Side-chain changes in a minibinder against an SDR family oxidoreductase

The surface covered by this 80-residue minibinder, on an SDR family oxidoreductase from Pigmentiphaga, comprises an exposed strand edge, the loop that follows it and the helices on either side. All structures and binding outcomes described here come from computation, and none has been measured.

Target sequence: MLLQDKTAIVYGADVAAKAGRIDVSLNAASIRGDLQGTPLLDMAMADFMAPVETGVRANFLTMRGAARHMVRQGHGVILALSATSAGLSGRDRVYHRTGGFAVACTAIEAMARTFAGELGRHGVRVVCLRSDALPETWPPEAEAELREIRDYMNAGTALGRLPRIAEVADAAAFAASDRAGAMTGAIVNLTCGSIMDAD

Starting binder sequence: SKKRVVVNLFFDDDDGVDDFKEKNPELKLIDEYENDDGYDVYLFEYTTDDNTFQVLVIVDDDFPSSPIQPDLLAHLMEDS

In silico complex, binder last:
Amino acid sequence: MLLQDKTAIVYGADVAAKAGRIDVSLNAASIRGDLQGTPLLDMAMADFMAPVETGVRANFLTMRGAARHMVRQGHGVILALSATSAGLSGRDRVYHRTGGFAVACTAIEAMARTFAGELGRHGVRVVCLRSDALPETWPPEAEAELREIRDYMNAGTALGRLPRIAEVADAAAFAASDRAGAMTGAIVNLTCGSIMDAD
Amino acid sequence: SKKRVVVNLFFDDDDGVDDFKEKNPELKLIDEYENDDGYDVYLFEYTTDDNTFQVLVIVDDDFPSSPIQPDLLAHLMEDS
């Protein structure tokens, strides 16, 4: 039995990175969407920053970890998740005040663009998938409490509904595939048109 | 050849990991370690005809659990 000197000896570097090959990396980190709803004038600094700190840290660490290996390989695809960036929209003012969540999502999208710009010469693509609220994740026992908010959100989309998890998964699979070979630095809009792409 | 797909999932404690293991018996835990950034990681693997999914479950109270993570993973693996 080896002596127990340090945890680092037992738990080495990322095993996926040590496998010598990574073709696709997906980060599904939480951005603390549960910390929405408080008016900014009443929001504690810690609650404002929590989605920013956790979302930015998680995404940087996983993107950088994957990138280090994919650059050595000369190929790979990094996928990130974000959600609707909020501005002064009808959805934010009444039922869904975004707090720091929108800031975190914007930062994740900017990070994906920055990584895409630096990594493109190494054959590495970086794509961010922008969803909206996903009703499939909502607790069923809160249906009455959520009905008005759901109707409000649905009315704010061009398709009259919010996206499904399967639709996000299908877009992720496509973005990771060789059929999407020209797609890098993109923020793929999966919001059902709650937000429209700008020029 | 098979693609190697790495999926990063996050939980704020080991209870979340235990629940994840119970709900995903097809995933084989193949390693448990501390990564270069000092986070505890559970490495799971699932292989299909076309892909090898390596699911890295990262645990630290810096990272709140997300309810989307298990469902998104399940949908990705269905096409495999």
């Amino acid at each position: 039995m080896l002596l127990q000197d340090k945890t680092a000896i037992v738990y080495g570097a990322d095993v996926a990175a040590k496998a010598g090959r990574i073709d696709v990396s997906l980060n599904a980190a939480s951005i603390r969407g549960d910390l929405q709803g408080t008016p900014l004038l009443d929001m504690a600094m810690a609650d404002f920053m929590a989605p920013v700190e956790t979302g930015v840290r998680a995404n940087f660490l996983t993107m950088r970890g994957a990138a280090r290996h994919m650059v050595r390989q000369g190929h790979g695809v990094i996928l990130a998740l974000s959600a609707t960036s909020a501005g002064l929209s009808g959805r934010d003012r009444v039922y869904h005040r975004t707090g720091g969540f929108a800031v975190a999502c914007t930062a994740i999208e900017a990070m994906a663009r920055t990584f895409a710009g630096e990594l493109g010469r190494h054959g590495v693509r970086v794509v961010c998938l922008r969803s909206d609220a996903l009703p499939e994740t909502w607790p069923p026992e809160a249906e009455a409490e959520l009905r008005e908010i759901r109707d409000y959100m649905n009315a704010g989309t061009a398709l009259g509904r919010l996206p499904r998890i399967a639709e996000v998964a299908d877009a992720a699979a496509f973005a990771a595939s060789d059929r999407a070979g020209a797609m890098t630095g993109a923020i793929v809009n999966l919001t059902c048109g709650s937000i429209m792409d700008a020029d | 050849s098979k693609k190697r797909v790495v999926v990063n999932l996050f939980f704020d404690d080991d209870d979340g990991v235990d629940d994840f293991k119970e709900k995903n018996p097809e995933l084989k835990l193949i390693d448990e370690y501390e990564n270069d950034d000092g986070y505890d990681v559970y490495l799971f693997e699932y292989t299909t005809d076309d892909n090898t999914f390596q699911v890295l479950v990262i645990v630290d109270d810096d990272f709140p659990s997300s309810p989307i993570q298990p469902d998104l993973l399940a949908h990705l693996m269905e096409d495999s």

The binder's first strand pairs with the target backbone from D23 to A28. A binder loop passes target T54 and R57, and the binder's second helix lies against target I165, V168 and A169. Each design is made from the best so far, the incumbent, and compared with it.

H75L is predicted to be deleterious. In the second helix, H75 rests against target I165, A166 and A169, whereas the leucine variant cannot be placed reliably on the target. Nonpolar neighbours are apparently not enough to make leucine a substitute for the flat, polar ring.

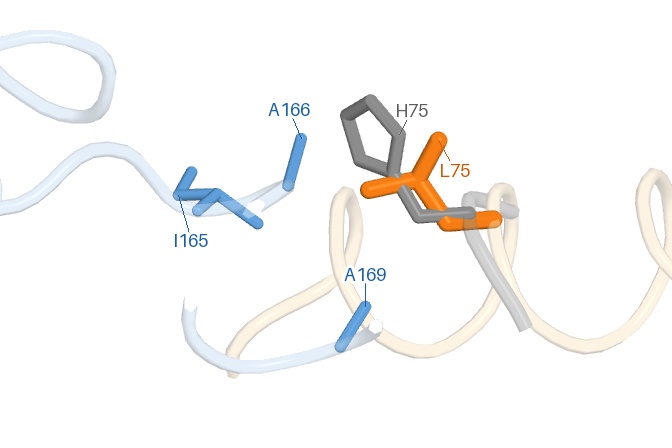
H75L beside target I165, A166 and A169, with the old side chain gray, the new one orange and target residues blue. Here and below, any dashes link polar atoms that lie close in one sampled model; some don't hold up in repeat predictions, and the text doesn't count them.

K2R+L9T+F10L is also predicted to be deleterious. K2 and L9 only graze the target, but F10, in the first strand, covers target A29 and A58. No dependable binding arrangement emerges, perhaps because that ring is lost, although its effect is not isolated.

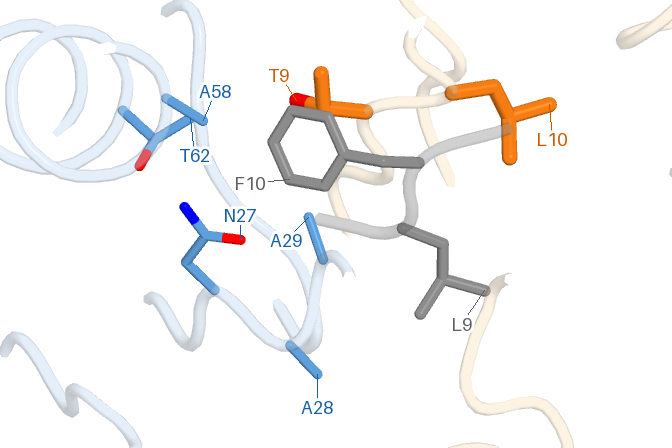
F10L and L9T near target A28, A29 and A58.

For V7L+E34M+P64N, the prediction is deleterious. Of the original residues, only the loop's P64 makes substantial contact, with target R32 and T54. Asparagine might loosen this loop, but the variant's placement is too uncertain to tell.

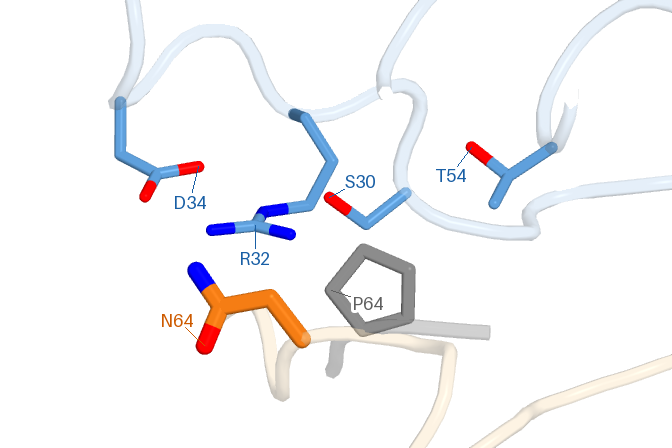
P64N among target S30, R32, D34 and T54.

N8H+Y33F+P64I is predicted to be strongly beneficial and becomes the incumbent. In the first strand, H8 keeps the backbone hydrogen bonds to target L26 and A28 and the contact with T62. It also reaches target N27 and Y11, hydrogen bonding to the latter's backbone. I64 trades target T54 for S30 and D34, while F33 gives up the tyrosine's hydrogen bond to target D14. The larger, still polar histidine plausibly fills space beside the paired strands, but the credit belongs to the set.

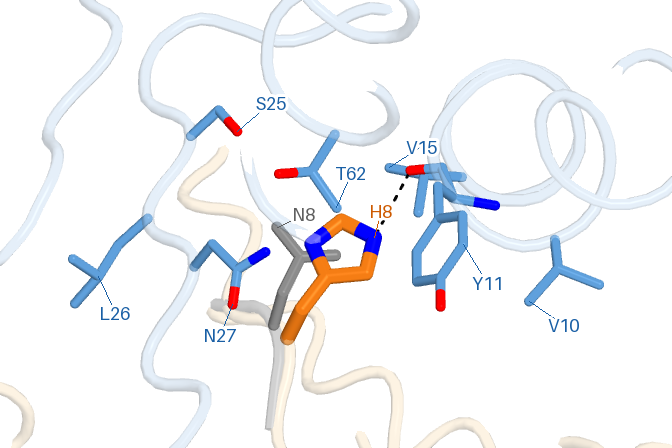
N8H beside target Y11, L26, N27 and T62.

L72I is predicted to be strongly deleterious. From the second helix, leucine nestles among target L81, I165, V168 and A169, which isoleucine merely brushes. Since the two are isomers, shape is the likely cause: branching next to the backbone seems to keep the side chain from filling this hydrophobic patch.

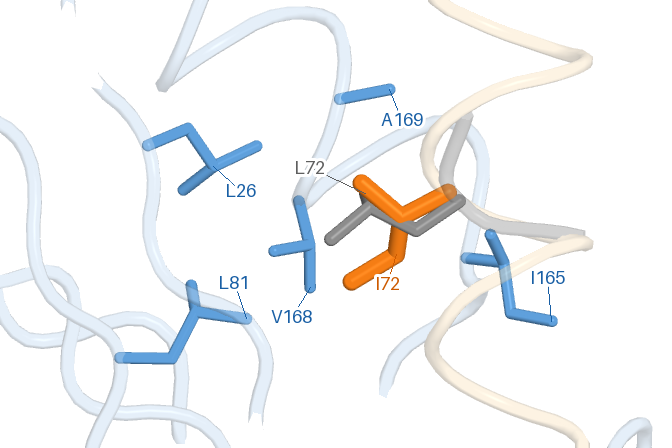
L72I facing target L81, I165, V168 and A169.

L9A+I68V+L72E is likewise expected to be strongly deleterious, and it yields no reliable complex. Valine shortens the side chain that met target L134 and T137, and glutamate puts a charge where L72 met hydrocarbon, which is probably costly.

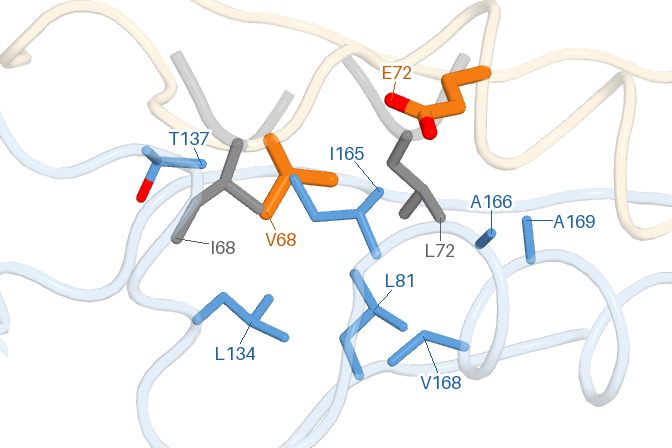
L72E and I68V, laid onto the earlier design's pose, near target L81, L134, T137 and V168.

With L9Y+D71Q+H75V, the predicted effect is strongly deleterious. D71 and H75 both lean on target I165 in the incumbent, and the variant has no trustworthy placement. Valine is poorly suited to helices and lacks histidine's reach, though any of these changes could contribute.

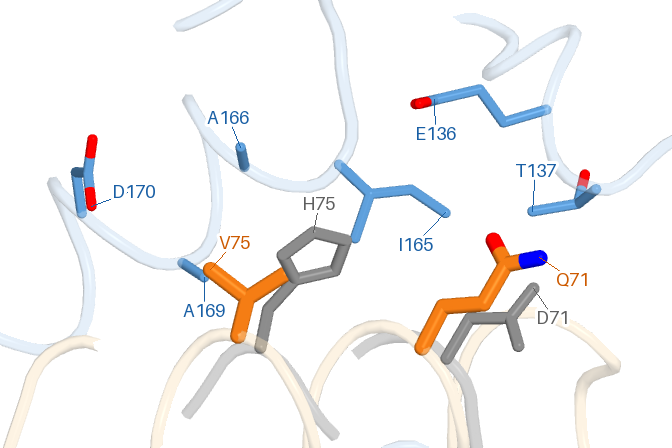
H75V and D71Q near target I165, A166 and A169.

N35I+Q69V+L72V is predicted to be strongly deleterious. Binder positions 35 and 69 keep their respective partners, target V10 and A28. V72, however, retains only target A169, which suggests that it is too short for the patch leucine occupies.

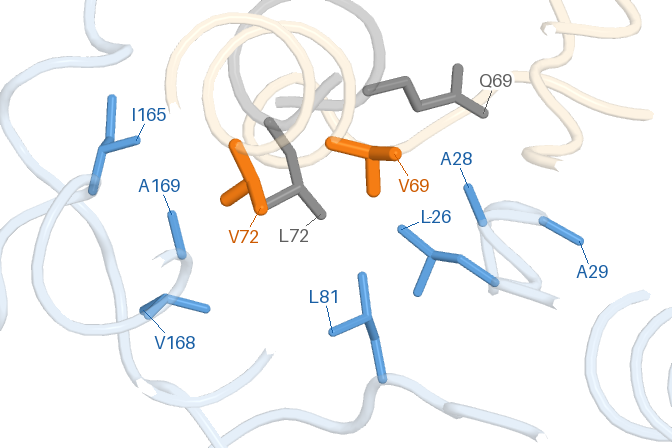
L72V and Q69V with target A28, L81, I165, V168 and A169.

A74R is predicted to be beneficial and is carried forward. Neither residue at this helix position touches the target consistently. Elsewhere, F10 regains contact with target A58 and S66 hydrogen bonds to target S30, but no direct contact explains the gain.

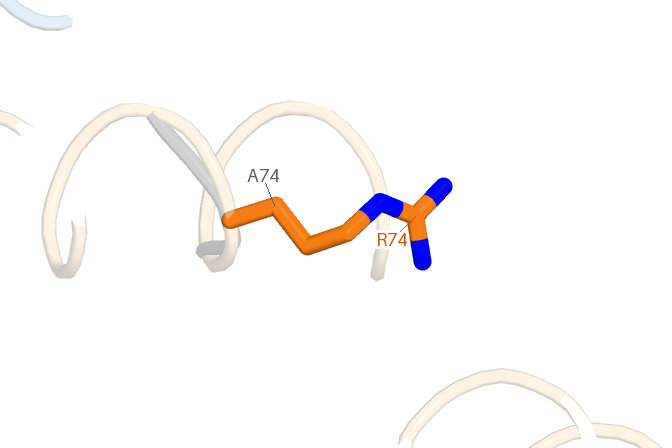
A74R, with no target residue close enough to be drawn.

The prediction for E34I+D37E+H75E is strongly deleterious. Binder position 34 stays clear of the interface, E37 reaches target L61, and E75 still meets target I165 and A166. The salt bridge from K3 to target D178 disappears, as does the contact of I64 with target S30, but the responsible change is unclear.

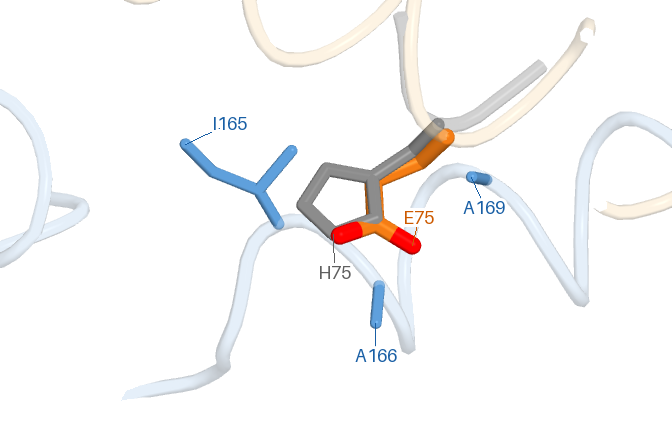
H75E against target I165, A166 and A169.

V5I is predicted to be deleterious. Both side chains sit against target V24, so the contacts offer no explanation. The paired strands may have little room for the extra carbon.

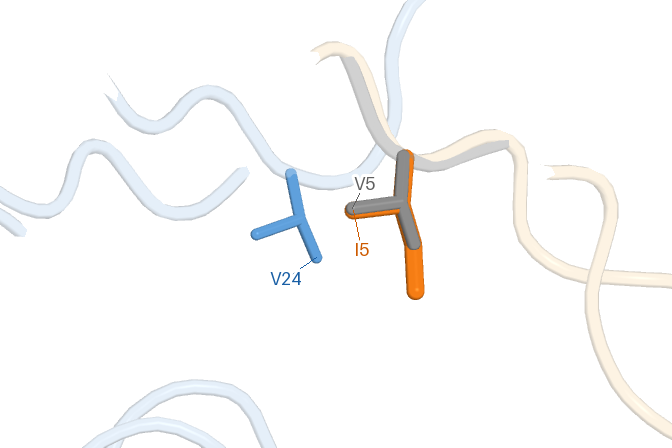
V5I next to target V24.

R4I+D62R+I68F is predicted to be beneficial, making it the incumbent. I4 preserves the strand's backbone bonds while its side chain moves from target A19 to R21. F68 keeps target L134 and exchanges T137 for L81 and I165, plausibly covering more of the hydrophobic patch. R62 replaces a salt bridge to target R57 with a close like charge, but binder D37 now pairs with that arginine and may compensate. The changes need not all be helpful individually.

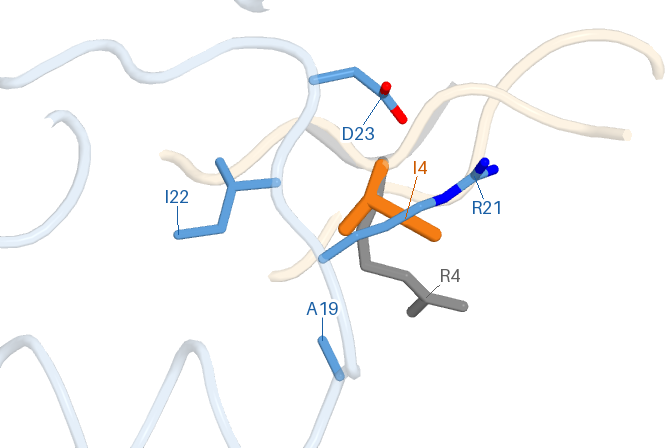
R4I alongside target A19, R21, I22 and D23.

I4K+F10H+S66L has a strongly deleterious predicted effect. K4 adds a hydrogen bond to the backbone of target A19, H10 leaves target A58 for Y11, and L66 settles against target S30 as I64 loses it. The new contacts may be poor replacements for those of F10 and I64.

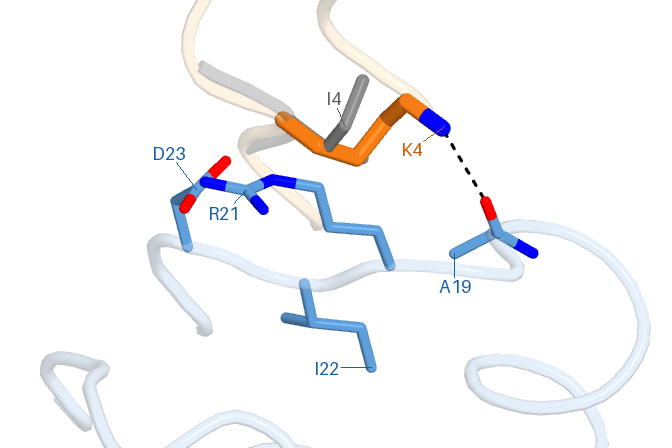
I4K alongside target A19, R21, I22 and D23.

D37E+Q54L+I64L is predicted to be neutral, so the incumbent stays. E37 conserves the salt bridge to target R57 and reaches V10, while L54 meets target A16. L64 keeps target D34 but loses S30 and R32, so gains and losses may cancel.

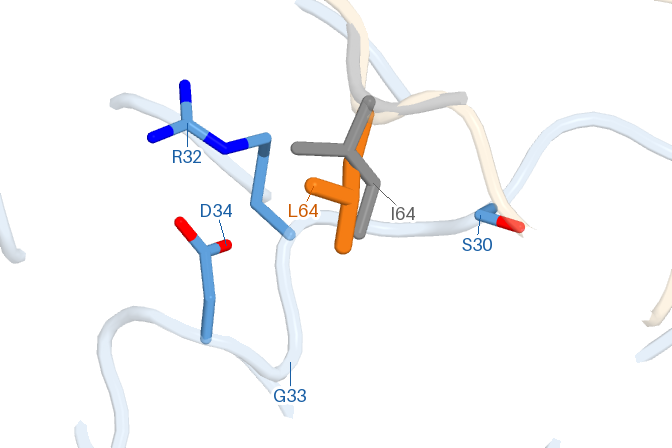
I64L by target S30, R32 and D34.

I4T+D36E+L72Q is expected to be strongly deleterious. T4 keeps the isoleucine's contacts and E36 draws back from target V10. Q72 loses target V168 and A169, and the binder shifts on the surface, consistent with a polar amide fitting poorly in leucine's place.

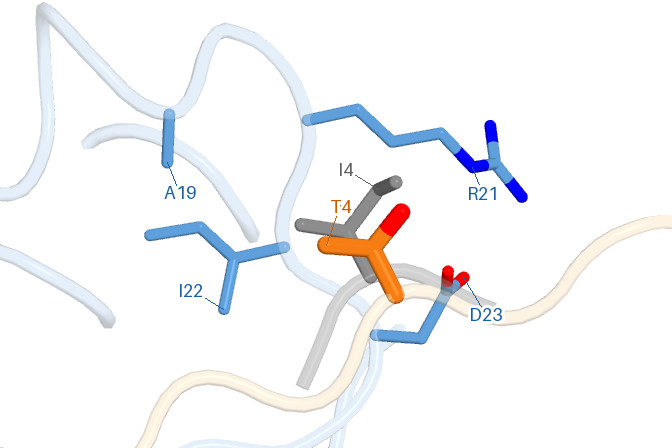
I4T near target R21, I22 and D23.

For S1R+D37V+F63L, the prediction is deleterious. R1 puts a positive charge beside target R21, where serine made a hydrogen bond. V37 cannot form the salt bridge to target R57, and L63 keeps target T54 but loses A29 and A58. Each could carry a cost.

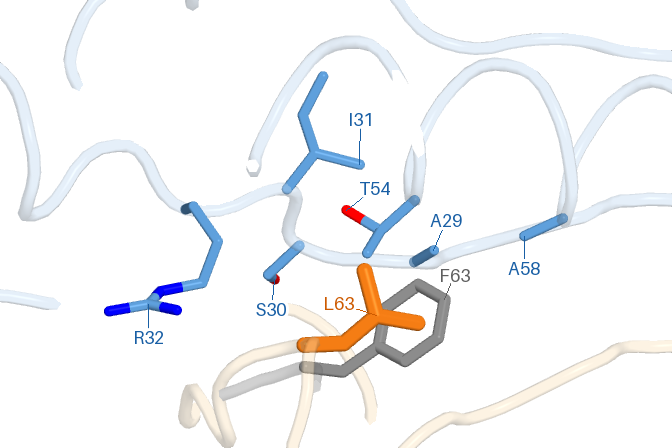
F63L among target A29, T54 and A58.

V6I+Q69L+D71N is predicted to be strongly deleterious. The changed residues keep their partners, and L69 even adds target A29 and S30. Yet H8 loses target N27, F10 loses target A58 and I64 loses target S30, suggesting that the new side chains unsettle their surroundings.

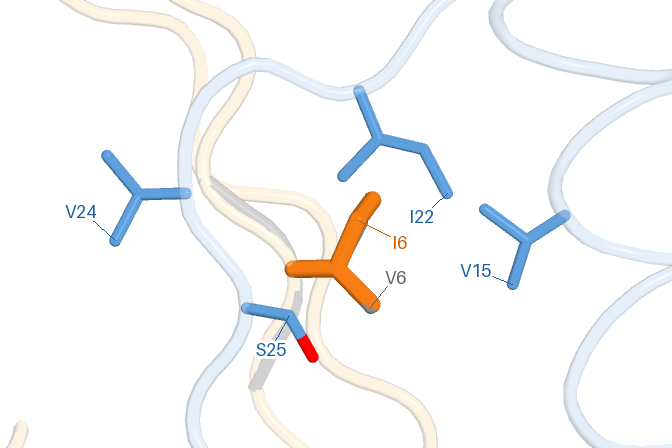
V6I near target V15, I22 and V24.

L9H+P67V+F68Y is predicted to be strongly deleterious. In the incumbent, P67 starts the second helix against target T137, and F68 lies among hydrophobic residues. Valine may alter the helix start and tyrosine may bury a hydroxyl, but without a credible placement both ideas are conjecture.

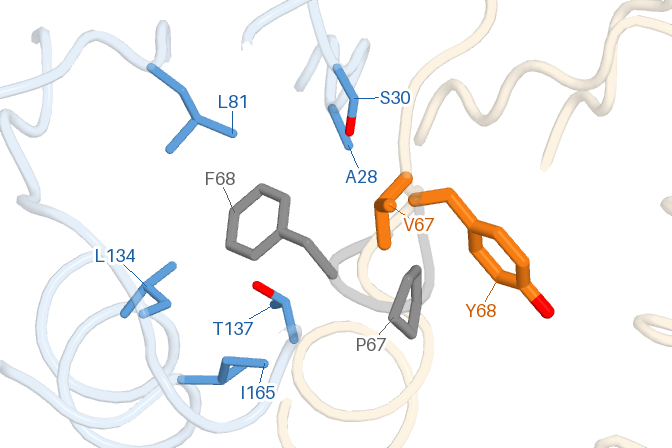
F68Y and P67V, laid onto the earlier design's pose, near target L81, L134, T137 and I165.

The best design overall carries R4I+N8H+Y33F+D62R+P64I+I68F+A74R. Together these changes are predicted to be strongly beneficial relative to the start, and the interface is modelled with confidence.

Final binder sequence: SKKIVVVHLFFDDDDGVDDFKEKNPELKLIDEFENDDGYDVYLFEYTTDDNTFQVLVIVDDRFISSPFQPDLLRHLMEDS

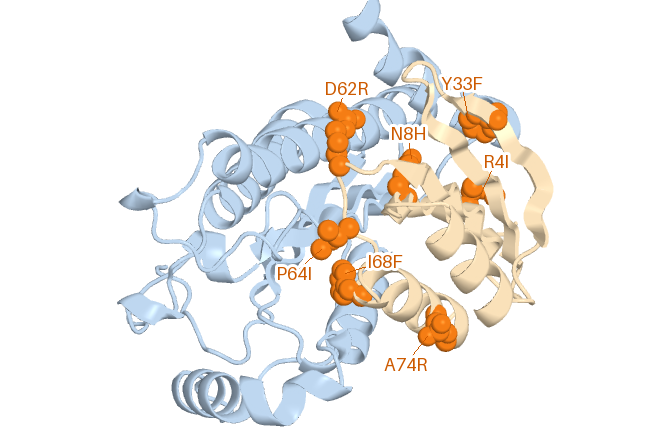
The final complex, with the target pale blue, the binder pale orange and side chains that differ from the start as orange spheres.

Against this target, the predictions favor a binder strand that pairs with target D23 to A28 through the backbone of binder positions 4, 6 and 8. Valine is preferred to isoleucine at position 5. The best design has histidine at 8, reaching target Y11, and phenylalanine at 10, over target A29 and A58. In its loops, an acid at 37 pairs with target R57, while F63 and I64 supply nonpolar bulk. Apart from position 5, these preferences rest on combined changes.

On the second helix, the predictions favor closely fitting side chains over target L81, L134, I165, V168 and A169: most clearly leucine at binder position 72, along with histidine at 75 and, less certainly, phenylalanine at 68. They argue against shorter, beta-branched, polar or charged replacements for L72, against giving up the rings at 10, 63 and 75, and against adding contacts at the expense of those already in place.